The binder covers a surface of the Flavobacterium META domain-containing protein made up of an exposed strand, the loop that follows it and one face of a nearby helix.

Target sequence: MKIKSFTLLLLILLITGCNSTIKTTNESTIGSITEKYWKLKSIEGKEVVFKENQEREIFITLRMNDKTVTGFAGCNTLSGEYTLEGNNRISFKNIAVTMKICPNVGNDESKLLKVLELAKNYSVTNDVLTLSSDKKVSLAVFEAVYM

Starting minibinder, 94 residues: MKPIRVKLYRGDPENPDDVELIKEMEVEGPDELVEYLDEGRLRIAPSMKAGNITMSDPNDVDDLDEAREAIEYILQFARDLDAEEVILKVYQLN

In silico complex, binder last:
Amino acid sequence: MKIKSFTLLLLILLITGCNSTIKTTNESTIGSITEKYWKLKSIEGKEVVFKENQEREIFITLRMNDKTVTGFAGCNTLSGEYTLEGNNRISFKNIAVTMKICPNVGNDESKLLKVLELAKNYSVTNDVLTLSSDKKVSLAVFEAVYM
Amino acid sequence: MKPIRVKLYRGDPENPDDVELIKEMEVEGPDELVEYLDEGRLRIAPSMKAGNITMSDPNDVDDLDEAREAIEYILQFARDLDAEEVILKVYQLN
Repeated sequence: MKIKSFTLLLLILLITGCNSTIKTTNESTIGSITEKYWKLKSIEGKEVVFKENQEREIFITLRMNDKTVTGFAGCNTLSGEYTLEGNNRISFKNIAVTMKICPNVGNDESKLLKVLELAKNYSVTNDVLTLSSDKKVSLAVFEAVYM
Repeated sequence: MKPIRVKLYRGDPENPDDVELIKEMEVEGPDELVEYLDEGRLRIAPSMKAGNITMSDPNDVDDLDEAREAIEYILQFARDLDAEEVILKVYQLN
């Protein structure tokens, strides 16, 4: 005679509004920064302009499989190691570049290398990567490029 | 011009049993360093360091005029990085 009570219990069990608020944010954050072509847009708030003598756009890629950074600094290719830690921390070490001499390409290359040396924090929002110093001062801004 | 401290070495700087510091000098331009290389019959090997950045060239710099140009580039690059020191690998001519 209490069929209505049983039905009410079943309806309560159908309330599956238990949203899993425990996300693997670390994996989501790593996936948002790795394996992307990060085109350099600005250094210290100044737009980086593609030079006519420049062979390629300036970019970096953080490779997931071996934890290396690779890219093109404006004249020379670069490689090195990166480390990601919690709280959006990043660091670079063992940075190496080739030593090709390119006339009239400016100094964006040495500025980018200095950014990698100083970087301690990152943020990614809407396919924009920002590298910041230990004091959270913005050093460089990158935009993801998709093929 | 801000002088840059240049350290010349032979061997492997990552192997303390196989590294030899040849000379340390402070320079503003390439001339004093090129003269030292010529007098000592030394040439620049294709591995150098400016600050914390390793730079490499696939070829030795055997020509002193080419060495002068490379040294000018390296000193300017070190200044752009705010590096106070450049480490150059050298080798001896027979």

All structures are predictions, and changes in binding are judged by a computed score rather than by experiment. At the start, the binder's fourth strand pairs with the target backbone at Ile95, Val97 and Met99, while its second helix lies against target Met99, Ile101, Ser110 and Leu113. Each step mutates the best design so far, called the reference, and is compared with it.

The first step changes binder threonine 54 to proline and is predicted to impair binding. Thr54, in the fourth strand, forms backbone hydrogen bonds with target Ile95 and Val97 and touches Ala96. With proline, the complex cannot be modelled reliably. Proline lacks an amide hydrogen and restricts the backbone, so it probably disrupts the strand pairing. Thr54 stays.

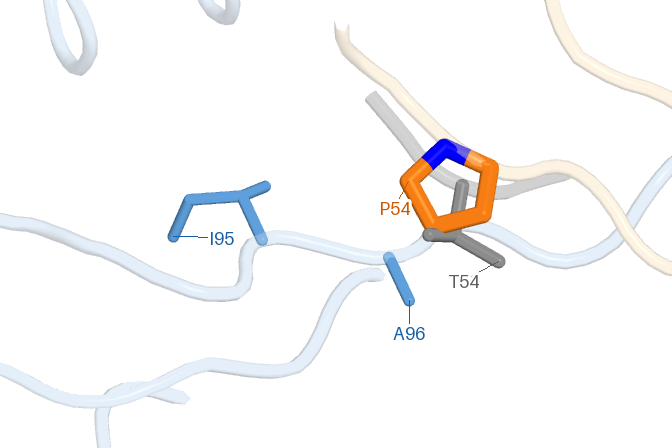
Binder threonine 54 to proline beside target Ile95 and Ala96, with the old side chain gray, the new one orange and target residues blue. These views use one predicted model apiece and draw its polar contacts as dashes; the text goes by what most predictions agree on, which may be fewer bonds.

Mutating serine 56 to alanine, in the same strand, leaves predicted binding about the same. Both residues make backbone hydrogen bonds with target Val97 and Met99. These bonds do not involve the serine hydroxyl, which may explain why it is dispensable. The reference is unchanged.

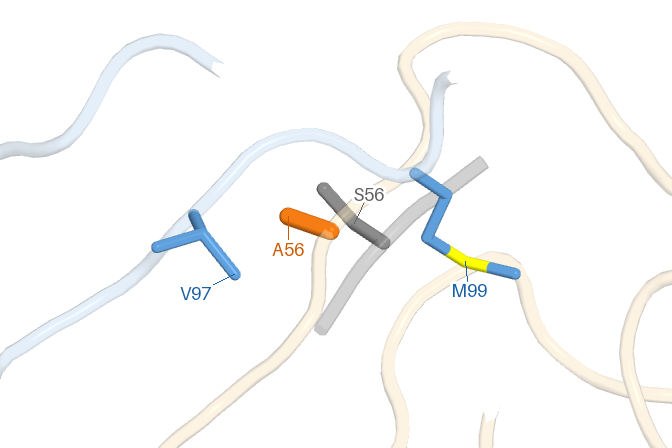
Binder serine 56 to alanine, with target Val97 and Met99.

Changing phenylalanine 77 to lysine, in the second helix, gives a better predicted binder. The phenyl ring rests against target Ser110 and Leu113, whereas lysine forms a salt bridge with Glu109 and a hydrogen bond to Ser110. A positive charge appears to suit this polar patch. Elsewhere, binder Asn52 trades a hydrogen bond to target Glu117 for backbone pairing with Ile95, and binder Pro46 replaces Met48 against target Met99. Lys77 is carried forward.

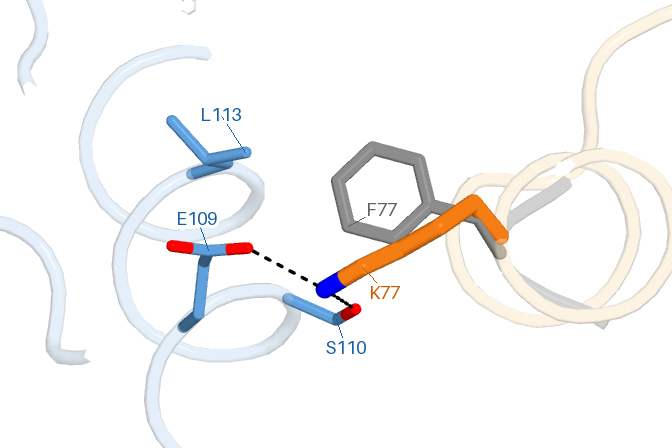
Binder phenylalanine 77 to lysine, with target Glu109, Ser110 and Leu113.

The mutation of valine 61 to isoleucine, in the fifth strand, is superior by the score and joins the reference. Neither residue keeps a steady contact with the target, so the contacts do not explain the gain. The extra methyl group might improve packing within the binder.

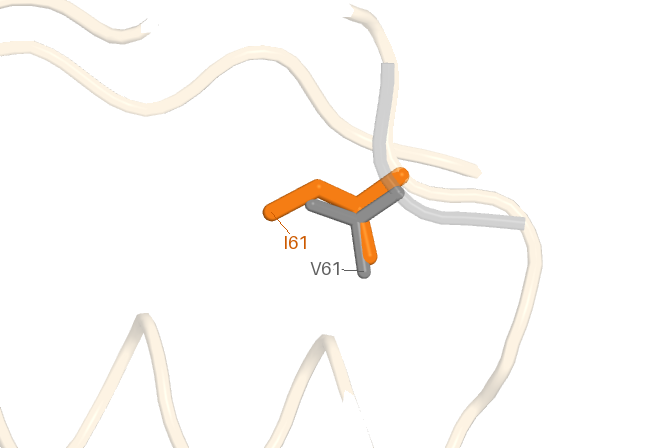
Binder valine 61 to isoleucine, with no target residue near enough to draw.

Mutating asparagine 52 to phenylalanine yields a far poorer predicted binder. From the loop before the fourth strand, Asn52 touches target Lys93 and Glu117, and its backbone hydrogen-bonds to Ile95 and Glu117. Phenylalanine lies against target Phe92, Ile95, Leu116 and Glu117 but makes neither bond. The added hydrophobic contact seemingly cannot make up for that loss, and Asn52 is kept.

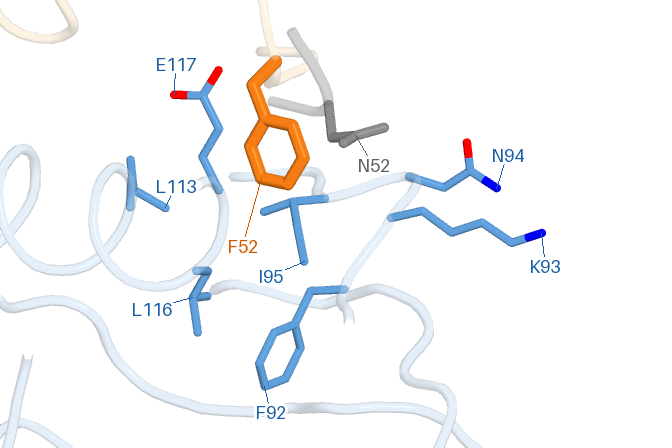
Binder asparagine 52 to phenylalanine, with target Phe92, Lys93, Asn94, Ile95, Leu113, Leu116 and Glu117.

In the binder's second strand, methionine 25 to glutamate is predicted to improve binding. Neither side chain engages the target steadily, but binder Asn59 now reaches target Ile101, and binder Leu81 meets target Lys114. The effect is presumably indirect, perhaps a small shift in how the binder sits. This design becomes the reference.

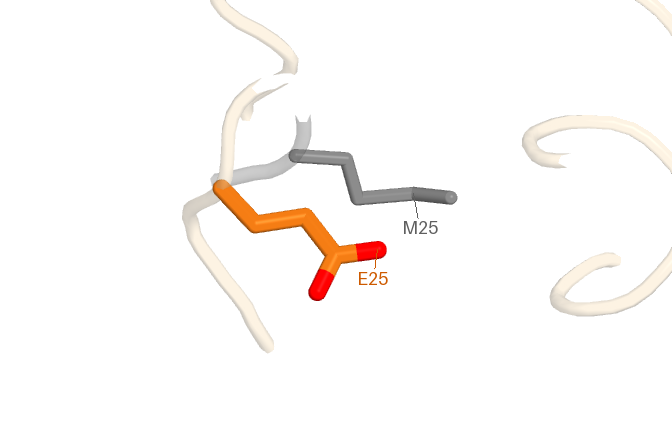
Binder methionine 25 to glutamate, with the old binder laid onto the new pose and no target residue near enough to draw.

The next step combines glycine 51 to serine with asparagine 59 to aspartate, and is predicted to be very harmful. Ser51 presses against target Glu117, which glycine only grazes, while neighbouring binder Asn52 loses its backbone hydrogen bond to that residue. In the fifth strand, Asn59 hydrogen-bonds to the backbone of target Met99 and touches Ile101. Aspartate does neither, possibly because its side chain cannot donate a hydrogen bond. Binder Asp57 and Tyr73 also lose contact with target Thr98 and Met99, respectively. The effects of the two mutations cannot be separated, and both are dropped.

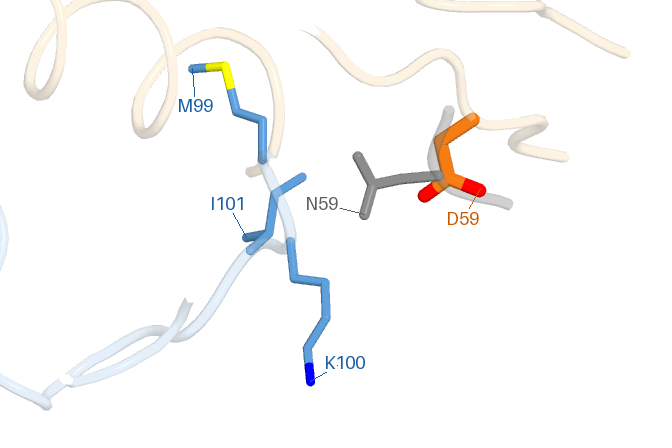
Binder asparagine 59 to aspartate, with target Met99, Lys100 and Ile101.

Changing tyrosine 73 to threonine, in the second helix, is predicted to be harmless but brings no gain. Tyrosine spans target Met99, Ile101 and Cys102, while the smaller threonine reaches only Ile101. The ring's wider coverage therefore seems to add little. The reference retains Tyr73.

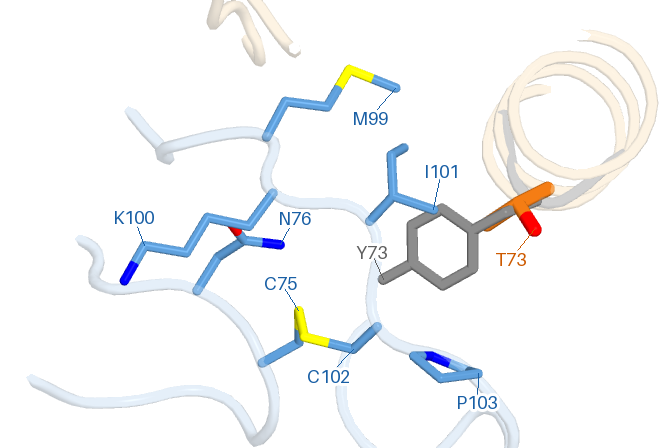
Binder tyrosine 73 to threonine, with target Cys75, Asn76 and the loop from Met99 to Pro103.

With alanine 50 mutated to valine, in the third strand, the design is about level with the reference by the score. Either residue only brushes target Glu117. Binder Ile53 gains contact with target Ile95, while binder Asp80 and Leu81 part from target Ser110 and Lys114, respectively. These shifts may offset one another, and the mutation is not adopted.

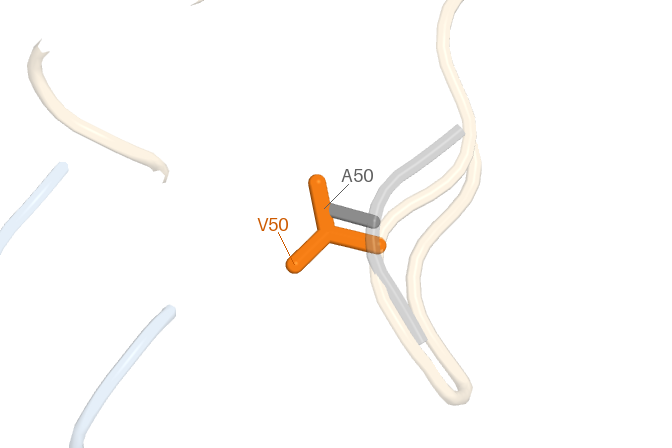
Binder alanine 50 to valine, with no target residue near enough to draw.

Pairing glycine 51 to serine with aspartate 57 to tyrosine, both in loops, is predicted to impair binding greatly. Ser51 hydrogen-bonds to target Glu117, and Tyr57 keeps the aspartate's contact with target Met99 but not with Thr98. Binder Tyr73 and Asp80 gain hydrogen bonds, yet those from the binder Asn52 backbone to target Glu117 and from binder Asn59 to the target Met99 backbone disappear. Both steps containing Ser51 lose these same bonds, which suggests that the loop needs glycine's flexibility, although the serine is never tested alone. Neither mutation is kept.

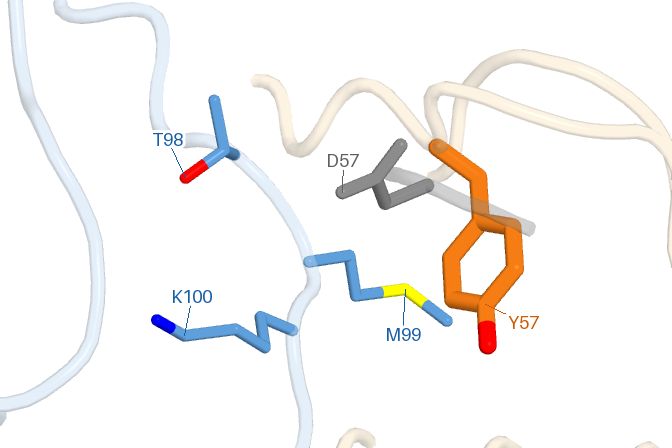
Binder aspartate 57 to tyrosine, with target Thr98, Met99 and Lys100.

Mutating isoleucine 74 to lysine makes the design far inferior by the score. From the second helix, Ile74 sits against target Met99 and Ile101, whereas the lysine variant has no dependable placement on the target. The likely cause is the cost of burying a charge against these nonpolar side chains. Ile74 remains.

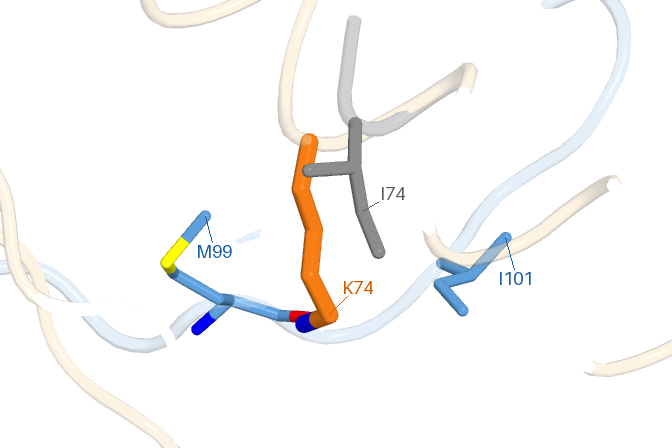
Binder isoleucine 74 to lysine, with target Met99 and Ile101.

Together, serine 47 to tyrosine and isoleucine 71 to leucine are predicted to be helpful, and both enter the reference. The positions lie in the third strand and second helix, and neither holds a lasting target contact before or after. Binder Ile53 gains contact with target Ile95, but it also does so in the neutral Val50 variant, so this is a weak explanation. Neither mutation can be credited alone.

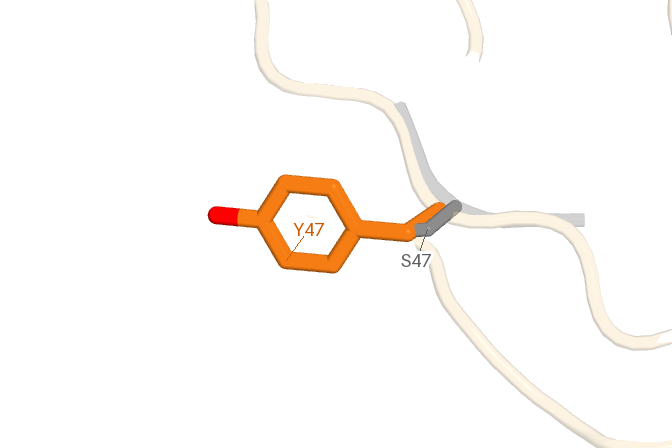
Binder serine 47 to tyrosine, with no target residue near enough to draw.

At the end of the second helix, leucine 81 to glutamine produces a poorer predicted binder. Glutamine keeps leucine's contacts with target Ser110 and Leu113 and adds a hydrogen bond to the Ser110 backbone, while binder Ser56 regains backbone pairing with target Met99. The contacts alone do not account for the decline, though target Leu113 may prefer a nonpolar neighbour. Leu81 is retained.

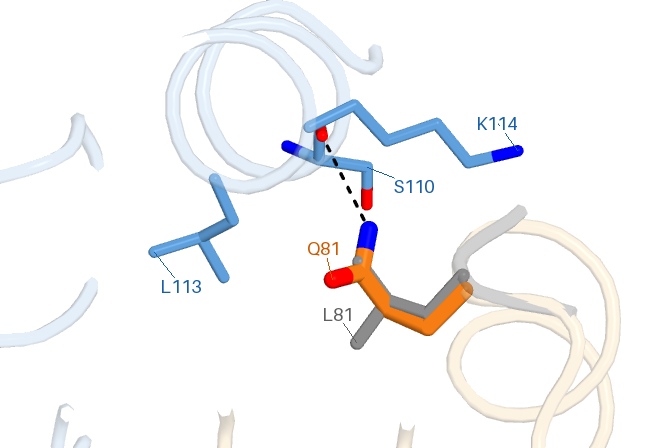
Binder leucine 81 to glutamine, with target Ser110, Leu113 and Lys114.

Predicted binding is essentially unchanged when glutamate 69 is mutated to aspartate in the same helix. Glu69 touches target Pro103, and the shorter aspartate makes no steady contact, so this peripheral interaction appears to matter little. The reference stays as it is.

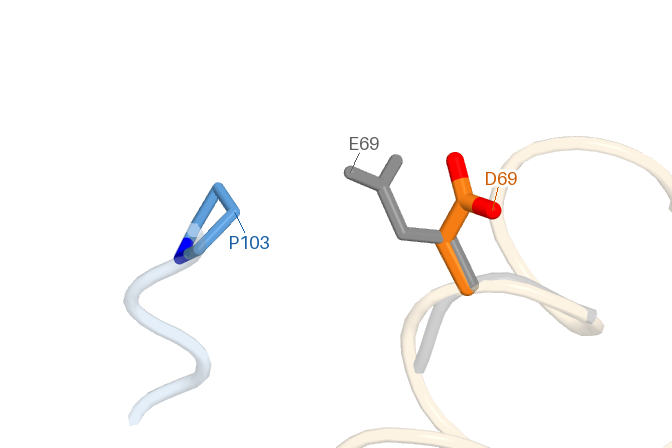
Binder glutamate 69 to aspartate, with target Pro103.

Combining serine 56 to valine with alanine 70 to valine is far inferior by the score. Val56 preserves the backbone bond to target Val97, and Val70, like alanine, touches target Ile101. Further along the second helix, however, binder Tyr73 loses target Met99 and Cys102, and binder Ile74 loses target Ile101. The added bulk may push the helix away from the target loop, but either valine could be responsible. Both are discarded.

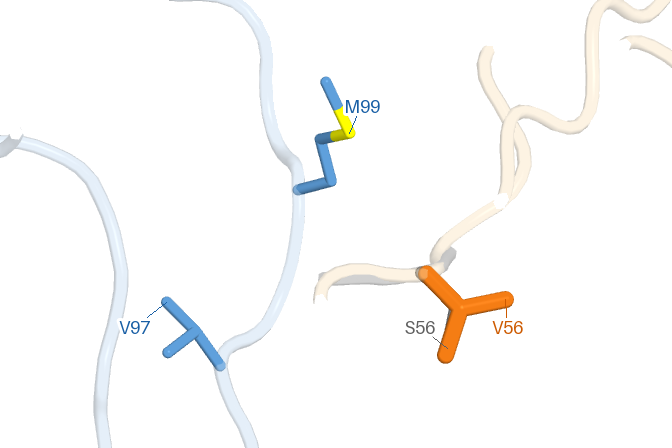
Binder serine 56 to valine, with target Val97 and Met99.

The best design overall carries methionine 25 to glutamate, serine 47 to tyrosine, valine 61 to isoleucine, isoleucine 71 to leucine and phenylalanine 77 to lysine. It is a far better predicted binder than the starting design, and its interface is modelled with confidence.

Final sequence: MKPIRVKLYRGDPENPDDVELIKEEEVEGPDELVEYLDEGRLRIAPYMKAGNITMSDPNDIDDLDEAREALEYILQKARDLDAEEVILKVYQLN

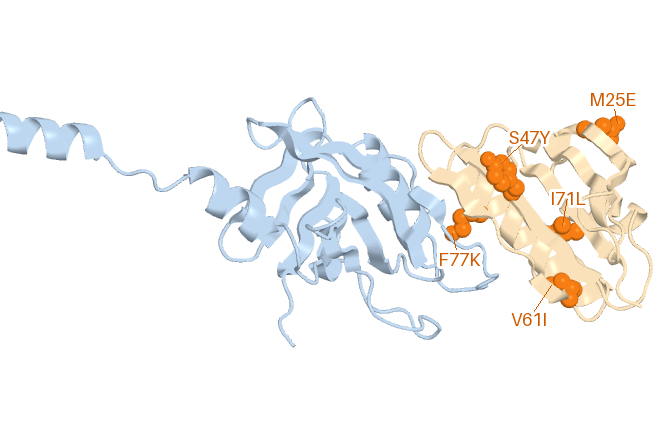
The whole final complex, with the target pale blue, the binder pale orange and the side chains that differ from the start as orange spheres.

Against this target, the predictions favor a binder that pairs its backbone with target Ile95 and Val97, here through Asn52, Thr54 and Ser56. On the binder, they favor a strand-compatible residue at 54, a small one at 56 and asparagine over phenylalanine at 52. Nonpolar side chains are preferred at 74, against target Met99 and Ile101, and at 81, against target Leu113, while lysine at 77 complements target Glu109. Paired mutations suggest, less firmly, keeping binder Gly51, Asp57, the hydrogen-bonding Asn59 and the small Ala70. Binder positions 69 and 73 tolerate shorter side chains, and positions away from the interface can also bring predicted gains. The changes to avoid are proline in the paired strand, charged or polar groups in place of the nonpolar contacts, and substitutions that gain side-chain contact at the expense of hydrogen bonds involving the backbone.